# A nanobody against a SUKH-4 family immunity protein

The surface this nanobody covers has an acidic helical patch, a helix displaying a tryptophan beside a glutamate, and neighbouring loops with exposed backbone. It belongs to a SUKH-4 family immunity protein from Streptomyces, and the sequence may represent just one domain.

Target: MEDEKLQLIELSNVDGWVSGLEGVLFVPGDPVFNVYQPVESVETIAIGSRRMIRFGRTGVFGALLVDLGSENVVQQIQGNPEVSLVNTSISAFNSCLEVLLDRLPLDELEDEDEEDERSGRVAREIESALKEIDPQAYTDDSFWCEVRWSVATGDFTS

Starting nanobody: DVQLVESGGGLVQPGGSLRLSCAASGRTSRIGTIGWFRQAPGKEREFVVAINRPGKTYDAVSLEGRFTISRDNAKNTVYLQINSLRPEDTAVYYCASMRNAFPFLVYNPEEYDYWGQGTLVTVSS

Predicted structure:
């Protein structure tokens, strides 16, 4: 029996830029994979005057990046010059991913009402944990709030 | 599981306004995103606007902000306000839902699990 391994996407040396940045967690083939997918090649890019490392995708149009100046994890939707906050640090981002890994996926239940009530309860548990890890990052229109609601609606039940 | 019923369609003059409603019932806890699509005769179904559970909205750039989505959670109802109506807005308007509150493909009708029957909007020429 083998255990699933967490993988790290290394950010310490990207395009010749050496940093002290912590690696970003990734778990291929897991429900959290639908939250973000790694890029084929990690790269530095400029967004306005800020230098960032692009490490992942979220959906068709979203990029996940680390701002080298602030060390925030942010997302940028294609065609939008602005970024939005995902987490205030890579450590917080990794911890938020682990919250999902510890609780998902959920098994289908025969009773639909019981299944829906459980999905709601687990989503609230996830929300509480995410807010505790990184309260500045969790807002009504945030990346993680969208994930929390997808749990509540059964998107991570199989 | 989820039933969606559109209402509010009808005949309007160019430059007029109309508000469509999408009432949801059944297993509404599974609704993460509700979108509006439209289909004119002989054309493919096209994305208009969507709103997800947190309240983030998505709209089609080509419609120039004339279409506004809102919701009333107490009534499980989503509204589509259509302003400055043009003859080319004539179509059957459909409400649709998906479980995902984190939609990557909000514009793609194949991502929506449940659909209403449609409501006809006719803009006189």
């Amino acid at each position: 029996m083998e255990d699933e391994k967490l993988q790290l996407i290394e950010l310490s040396n990207v395009d010749g830029w050496v940093s002290g940045l912590e690696g970003v967690l990734f778990v291929p083939g897991d429900p959290v994979f639908n939250v973000y997918q790694p890029v084929e090649s990690v790269e530095t890019i400029a967004i306005g005057s800020r230098r960032m490392i692009r490490f992942g995708r979220t959906g068709v149009f979203g990029a996940l990046l680390v701002d080298l100046g602030s060390e925030n994890v942010v997302q940028q939707i294609q065609g939008n010059p602005e970024v939005s906050l995902v987490n205030t640090s890579i450590s917080a981002f990794n911890s938020c991913l682990e919250v999902l890994l510890d609780r998902l996926p959920l098994d289908e239940l025969e009773d639909e009402d019981e299944e829906d009530e459980r999905s709601g309860r687990v989503a609230r548990e996830i929300e509480s944990a995410l807010k505790e890890i990184d309260p500045q990052a969790y807002t009504d229109d945030s990346f993680w709030c969208e994930v929390r609601w997808s749990v509540a609606t059964g998107d991570f039940t199989s | 599981d989820v039933q969606l019923v559109e209402s509010g369609g009808g005949l309007v003059q160019p430059g007029g306004s109309l508000r469509l409603s999408c009432a949801a019932s059944g297993r509404t806890s599974r609704i993460g995103t509700i979108g509006w699509f439209r289909q004119a005769p002989g054309k493919e179904r096209e994305f208009v606007v969507a709103i997800n559970r947190p309240g983030k909205t998505y709209d089609a750039v080509s419609l120039e902000g004339r279409f506004t989505i809102s919701r009333d959670n107490a009534k499980n109802t989503v509204y589509l306000q259509i302003n400055s109506l043009r003859p080319e807005d004539t179509a059957v308007y459909y409400c649709a839902s998906m479980r995902n509150a984190f939609p990557f493909l909000v514009y793609n009708p194949e991502e929506y699990d449940y659909w209403g029957q449609g409501t006809l909007v006719t803009v006189s020429s």

Numbering runs sequentially along each chain, not by an antibody scheme. Substitutions are always in the binder, whose binding loops are CDR1, CDR2 and CDR3. Every structure and effect on binding here is a computed estimate, plausible but unmeasured. Each round modifies the best design so far and is compared with it.

## The acidic patch and the tryptophan helix

Problem 1. Binder Ser29 hydrogen-bonds to target Asp116, Asn52 to target Glu146, and Arg99 to the target backbone at Thr153 and Gly154. What does S29G+N52D+R99M do?

Solution. Predicted affinity is much lower, and no reliable pose emerges. Two polar side chains disappear and a negative charge arrives near a glutamate; any of these could contribute. The starting design stays.

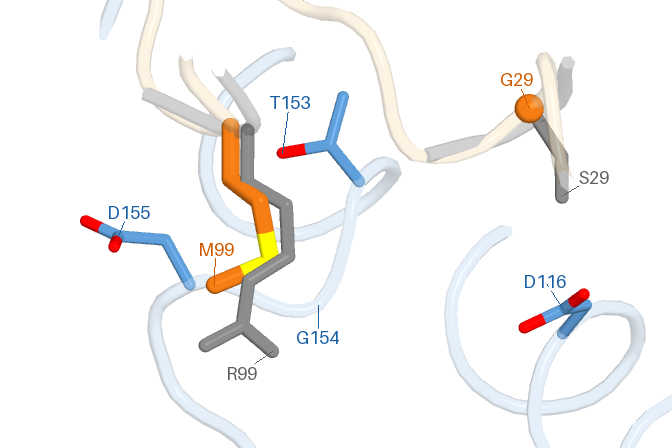
R99M and S29G near target Asp116, Thr153 and Gly154, with old side chains gray, new ones orange and target residues blue. In every panel, a dashed line is a polar contact in that particular model; some don't hold up in repeat predictions, and the text doesn't count them.

Problem 2. Binder Arg53 and Pro54 rest against target Trp149, the proline also touching Cys145 and Glu146. Binder Phe102 contacts target Val35, Glu146 and Val147. How does R53E+P54K+F102H fare?

Solution. Predicted affinity falls sharply, leaving the placement uncertain. Losing proline may loosen CDR2, and glutamate may suit this acidic target poorly.

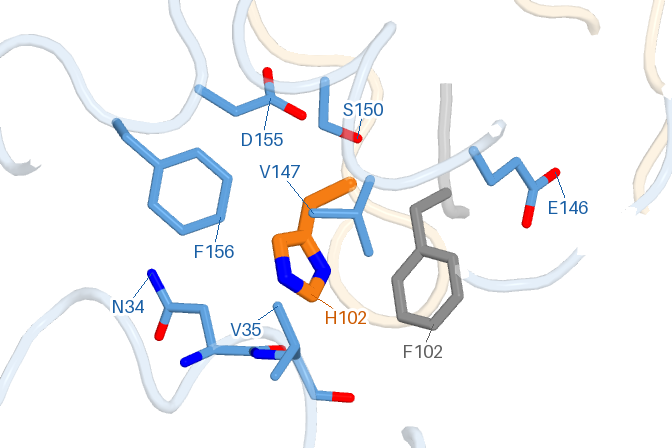
F102H beside target Val35, Glu146 and Val147.

Problem 3. Binder Ser29 bonds to target Asp116, while Gly32 and Tyr58 graze target Thr153 and Glu146, respectively. What follows from S29Y+G32S+Y58I?

Solution. Predicted affinity is lower. Binder Tyr29 keeps the Asp116 bond and Ser32 reaches target Trp149's backbone, but Ile58 finds no lasting partner. Among other shifts, binder Asn52 loses its bond to target Glu146, which may help outweigh the gains.

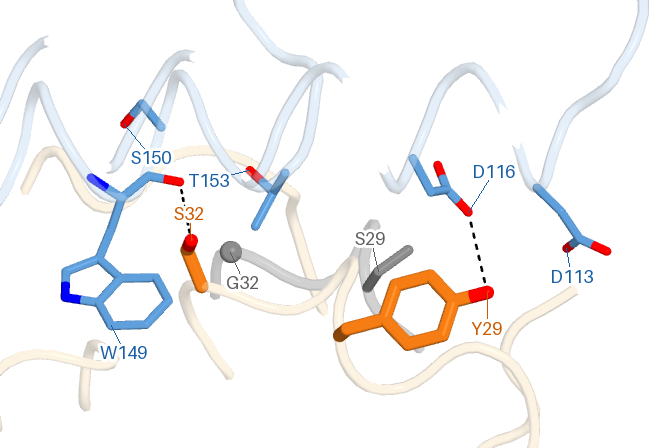
S29Y and G32S near target Asp116, Trp149 and Thr153.

Problem 4. Binder Arg30 and Ile31 brush target Thr153, the arginine also Asp116, and binder Pro54 sits against target Trp149. What happens with R30G+I31A+P54L?

Solution. The result is a far lower predicted affinity and no trustworthy pose. Glycine and the loss of proline could both make the loops more flexible.

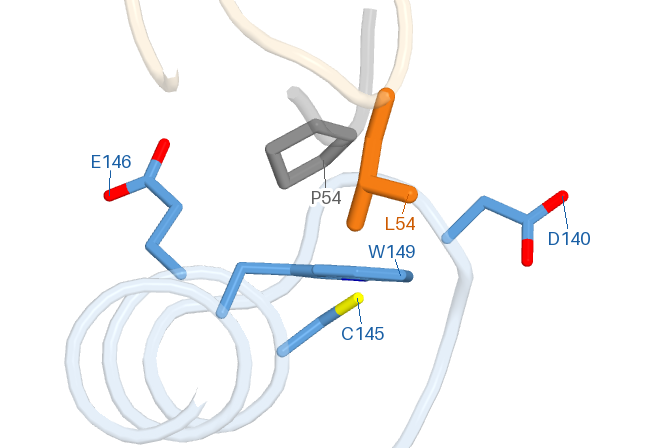
P54L overlaid on the earlier pose, near target Cys145, Glu146 and Trp149.

Problem 5. Binder Ser29 meets target Asp116, Arg53 meets target Trp149, and Phe102 lies against target Val35, Glu146 and Val147. Where does S29N+R53W+F102L lead?

Solution. Predicted affinity is essentially unchanged. Binder Asn29 still bonds to Asp116, Trp53 packs against Trp149, and Leu102 keeps Glu146 and Val147 while giving up Val35. The replacements seem to do much the same jobs, and the starting design remains.

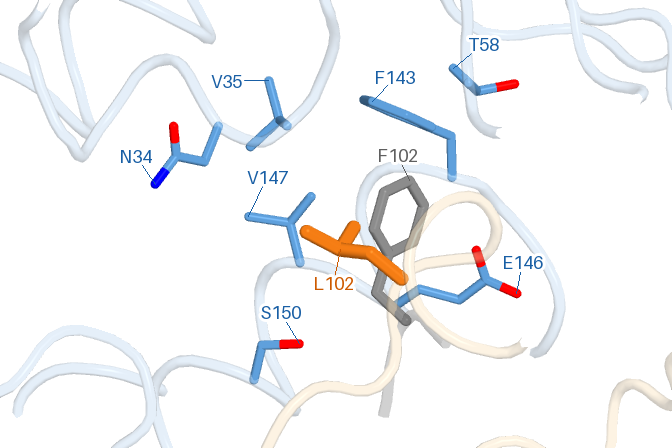
F102L among target Val35, Glu146 and Val147.

Problem 6. Binder Lys56 skims target Glu146, Ala101's backbone bonds to target Ser150, and Phe104 touches target Gly59. What is the effect of K56R+A101F+F104M?

Solution. Predicted affinity drops steeply, without a dependable pose. With its backbone so close to the target, position 101 may lack room for a ring.

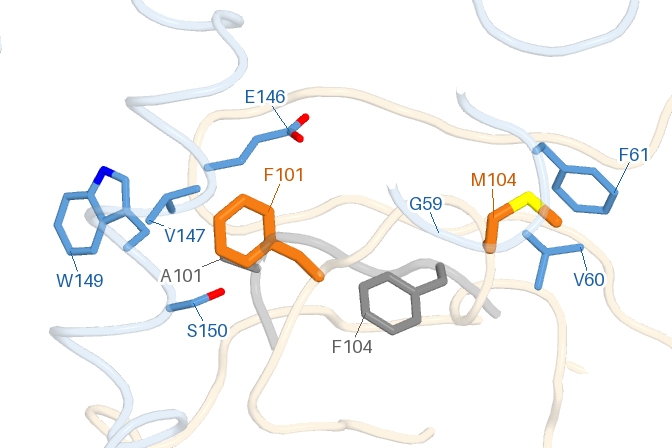
F104M and A101F overlaid on the earlier pose, near target Gly59, Trp149 and Ser150.

Problem 7. Binder Arg27 forms salt bridges with target Glu112, Glu115 and Asp116. Binder Arg30 grazes target Asp116, and Arg53 leans on target Trp149. What about R27N+R30N+R53W?

Solution. Predicted affinity is much lower and the pose unresolved. Since R53W was tolerated in round 5, suspicion falls on stripping both CDR1 arginines from the acidic patch.

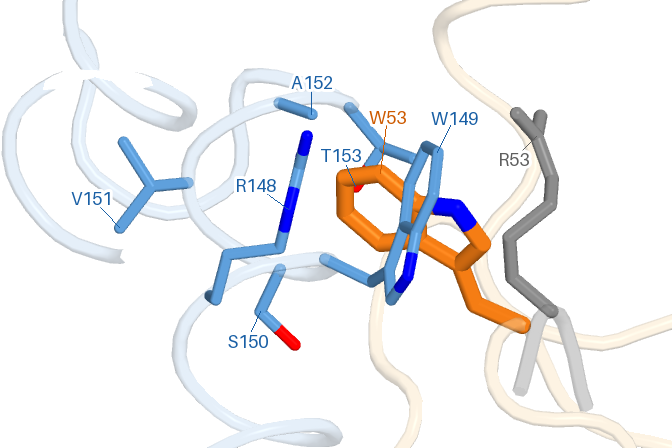
R53W overlaid on the earlier pose, beside target Trp149.

## Around target Glu146 and Ser150

Problem 8. Binder Lys56 only brushes target Glu146, Phe102 contacts target Val35, Glu146 and Val147, and Leu105 has no consistent partner. What does K56R+F102N+L105S bring?

Solution. Predicted affinity is higher, making this the best design so far. Binder Arg56 forms a salt bridge with Glu146 and bonds to target Asp141's backbone. Binder Asn102 keeps the Glu146 and Val147 contacts and hydrogen-bonds to target Ser150, while Ser105 has no steady contact. The new polar pairings probably help, though none is tested alone, and K56R was also present in round 6.

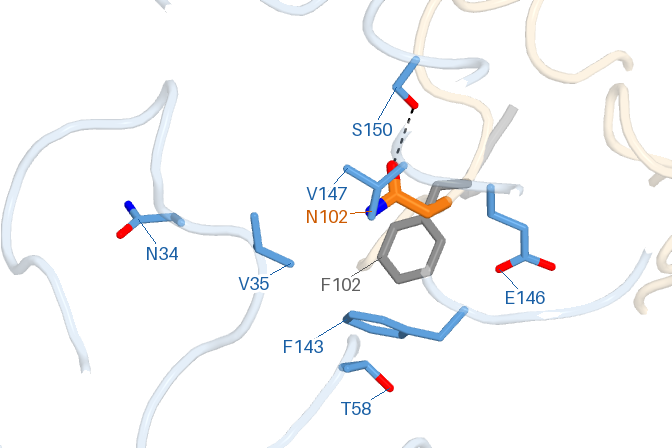
F102N among target Glu146, Val147 and Ser150.

Problem 9. Binder Asn100 now bonds to target Ser150 and touches Asp155, while binder Arg30 and Ile31 lie at the edge of target Thr153. How does R30N+I31F+N100Y compare?

Solution. Predicted affinity is far lower, with no convincing placement. The two rings may crowd the surface, and CDR1 again loses a positive charge.

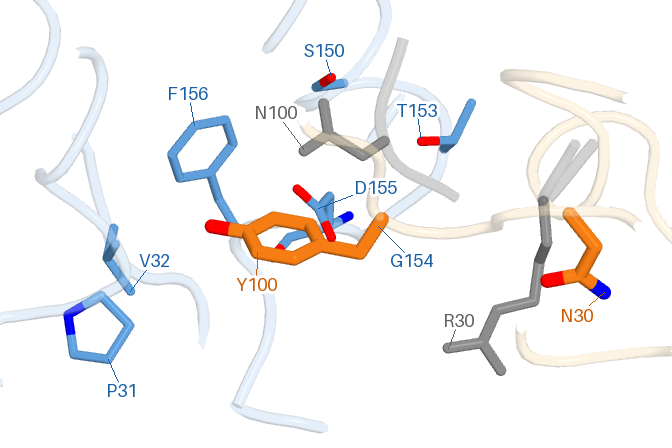
N100Y and R30N overlaid on the earlier pose, near target Ser150, Thr153 and Asp155.

## The loop at target Gly59 and the flanking helices

Problem 10. Binder Asn52 bonds to target Glu146, and Asn100 to target Ser150. Binder Phe104 covers target Asn34, Val35, Gln37, Thr58 and Gly59, pairing its backbone with that of Val60. What comes of N52H+N100D+F104L?

Solution. A large fall in predicted affinity comes with an uncertain pose. Binder Asp100 could be repelled by target Asp155, and leucine may cover less surface than the ring.

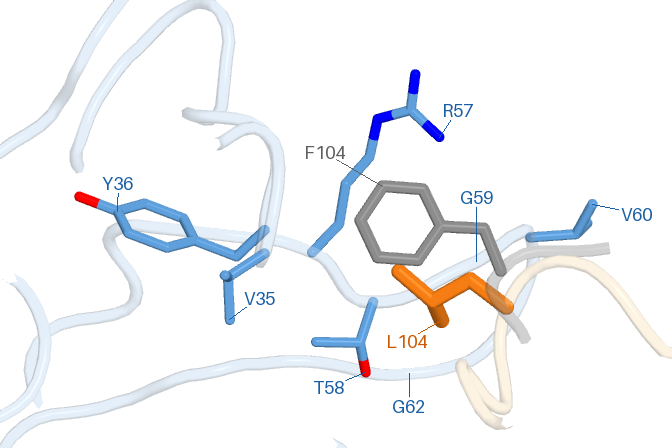
F104L overlaid on the earlier pose, near target Val35, Gly59 and Val60.

Problem 11. Binder Tyr58 grazes target Glu146, Ala101 fits against target Trp149 and Ser150, and Phe104 covers the target's Gly59 loop. What does Y58F+A101Y+F104M do?

Solution. Predicted affinity is much lower, and no pose can be trusted. As in round 6, a ring at 101 accompanies methionine at 104, so their effects cannot be separated.

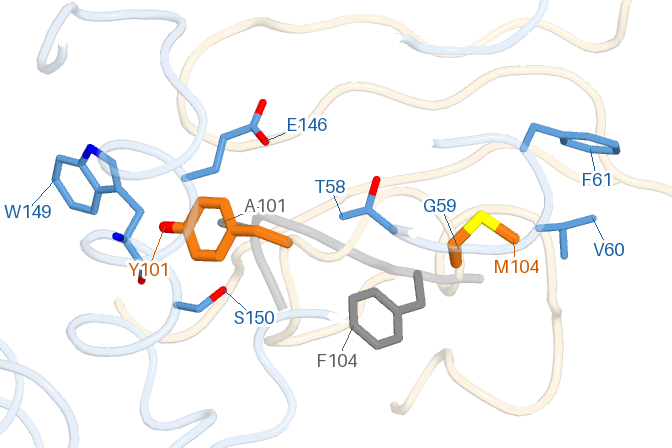
F104M and A101Y overlaid on the earlier pose, near target Gly59, Trp149 and Ser150.

Problem 12. Binder Ser29 bonds to target Asp116, Arg56 engages target Glu146 and Asp141, and Tyr107 touches target Phe61. How does S29T+R56Y+Y107F fare?

Solution. Predicted affinity declines sharply. Binder Thr29 and Phe107 preserve their predecessors' contacts, but Tyr56 merely rests on Glu146, without the salt bridge or the Asp141 bond. That makes the lost arginine the likeliest cause.

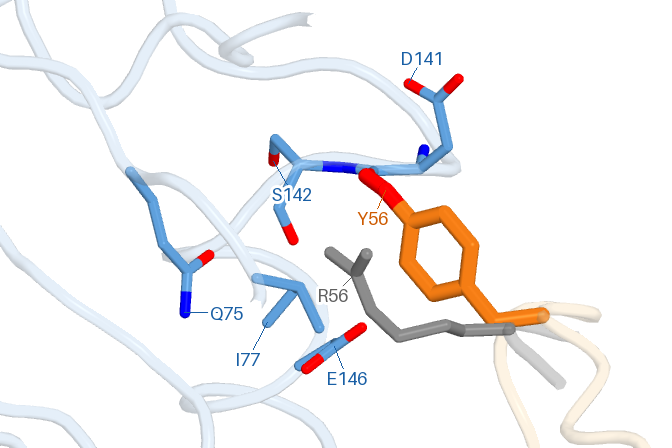
R56Y near target Ile77, Asp141 and Glu146.

Problem 13. Binder Arg27 pairs with target Glu112, Glu115 and Asp116, Phe104 spans target Val35 and Gly59, and Tyr107 touches target Phe61. What follows from R27Y+F104Y+Y107I?

Solution. Predicted affinity rises, and all three substitutions carry forward. Binder Tyr104 keeps the Val60 pairing and adds hydrogen bonds to the target backbone at Asn34, Val35 and Tyr36. Binder Tyr27 bonds to target Asp113, while Arg30 takes over salt bridges to Glu112 and Asp116. These gains plausibly outweigh the losses: binder Ile107 has no stable contact, and Ser29 and Arg56 each give up a hydrogen bond.

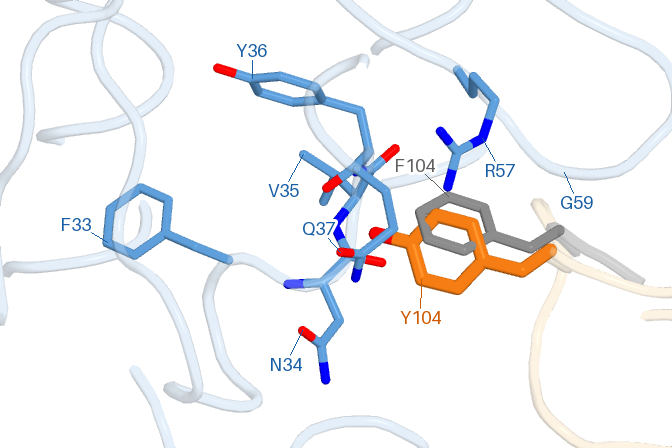
F104Y near target Asn34, Val35, Tyr36 and Gly59.

Problem 14. Binder Asn100 hydrogen-bonds to target Ser150 and rests against Asp155. What does N100S do by itself?

Solution. Predicted affinity is higher, so serine joins the best design so far. It only skims target Ser150, Thr153 and Asp155. However, binder Asn102 gains bonds to target Ser150 and the Asn34 backbone, and binder Tyr104 packs against target Val60. The smaller side chain probably lets its CDR3 neighbours settle.

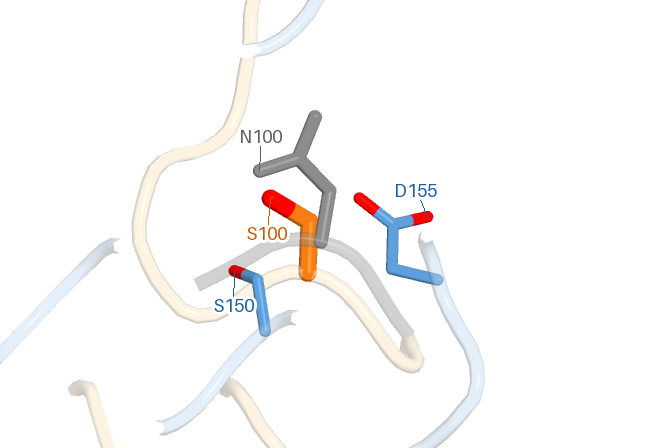
N100S beside target Ser150 and Asp155.

Problem 15. Binder Ile31 brushes target Thr153, and Asn52 bonds to target Glu146. Binder Tyr104 now bonds to target Arg57 and lies on Gly59 and Val60. What happens with I31V+N52Y+Y104S?

Solution. Predicted affinity is far lower, and the pose is in doubt. Serine offers a hydroxyl without tyrosine's reach or flat face, and a ring at 52 may not fit.

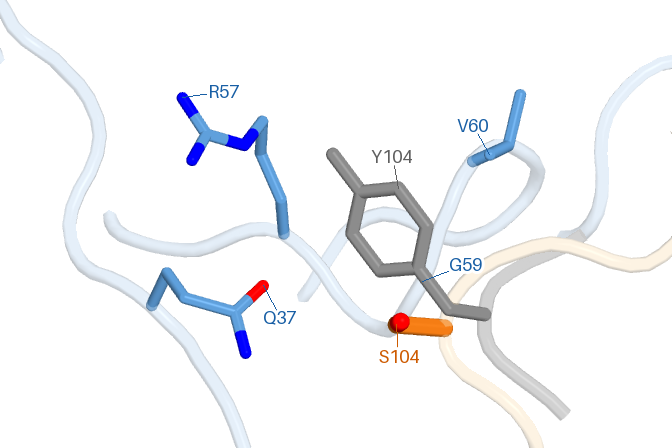
Y104S near target Arg57, Gly59 and Val60.

Problem 16. Binder Arg30 pairs with target Glu112 and Asp116, Gly32 grazes target Thr153, and Tyr104 holds target Arg57, Gly59 and Val60. Where does R30Y+G32L+Y104H lead?

Solution. It leads to much lower predicted affinity and no settled pose. The charge at 30 is gone, leucine may crowd CDR1, and histidine is shorter than tyrosine.

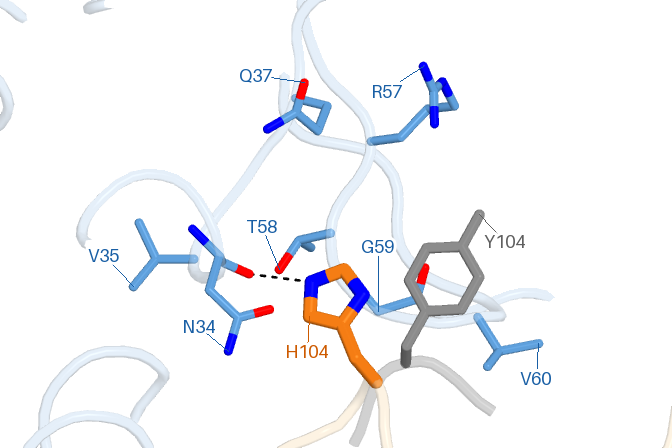
Y104H near target Arg57, Gly59 and Val60.

Problem 17. Binder Ser29 now only brushes target Asp116, Ala152 and Thr153. Binder Arg30 bridges to the acidic patch, and Tyr104 sits on the target's Gly59 loop. What about S29G+R30Y+Y104M?

Solution. Predicted affinity falls a long way, with no credible pose. Removing the arginine's charge and the ring at 104 probably weakens two separate parts of the interface.

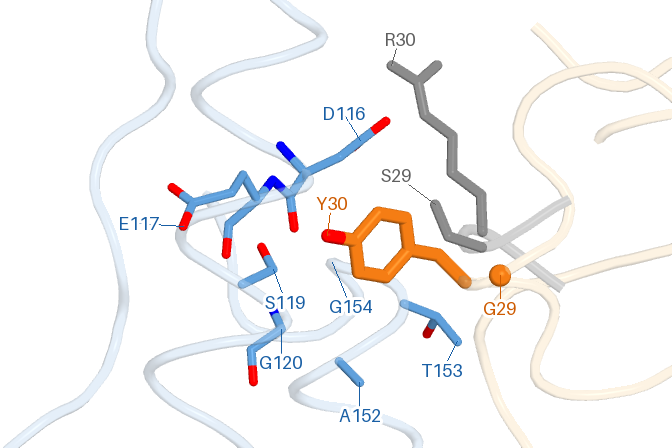
R30Y and S29G overlaid on the earlier pose, near target Asp116, Ala152 and Thr153.

## The whole interface

The best design overall comes from round 14 and carries R27Y+K56R+N100S+F102N+F104Y+L105S+Y107I. Its predicted affinity is far higher than that of the start, and its interface is modelled with confidence.

Final nanobody: DVQLVESGGGLVQPGGSLRLSCAASGYTSRIGTIGWFRQAPGKEREFVVAINRPGRTYDAVSLEGRFTISRDNAKNTVYLQINSLRPEDTAVYYCASMRSANPYSVINPEEYDYWGQGTLVTVSS

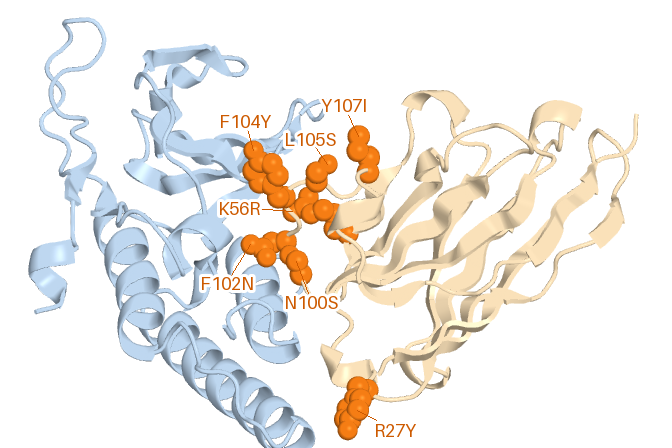
The final complex, with the target pale blue, the binder pale orange and the side chains that differ from the start as orange spheres.

The predictions favor positive charge facing the target's acids: binder Arg30 at Glu112 and Asp116, and Arg56 at Glu146. Binder Tyr27 and Asn52 add hydrogen bonds to target Asp113 and Glu146. Target Trp149 takes packing from binder Pro54 and a long or aromatic side chain at 53.

In CDR3, they favor binder Arg99 along target Thr153 to Asp155, small residues at 100 and 101, and polar Asn102 between target Asn34 and Ser150. Binder Tyr104 supplies a ring for target Gly59 and Val60 and a hydrogen bond to Arg57.

The predictions disfavor designs that remove the arginine at binder position 30 or 56, replace Asn52 or Pro54, put rings at 100 or 101, add acidic side chains, or use anything tried at 104 besides phenylalanine or tyrosine. These cautions come from grouped substitutions and remain inferences; only N100S is tested alone.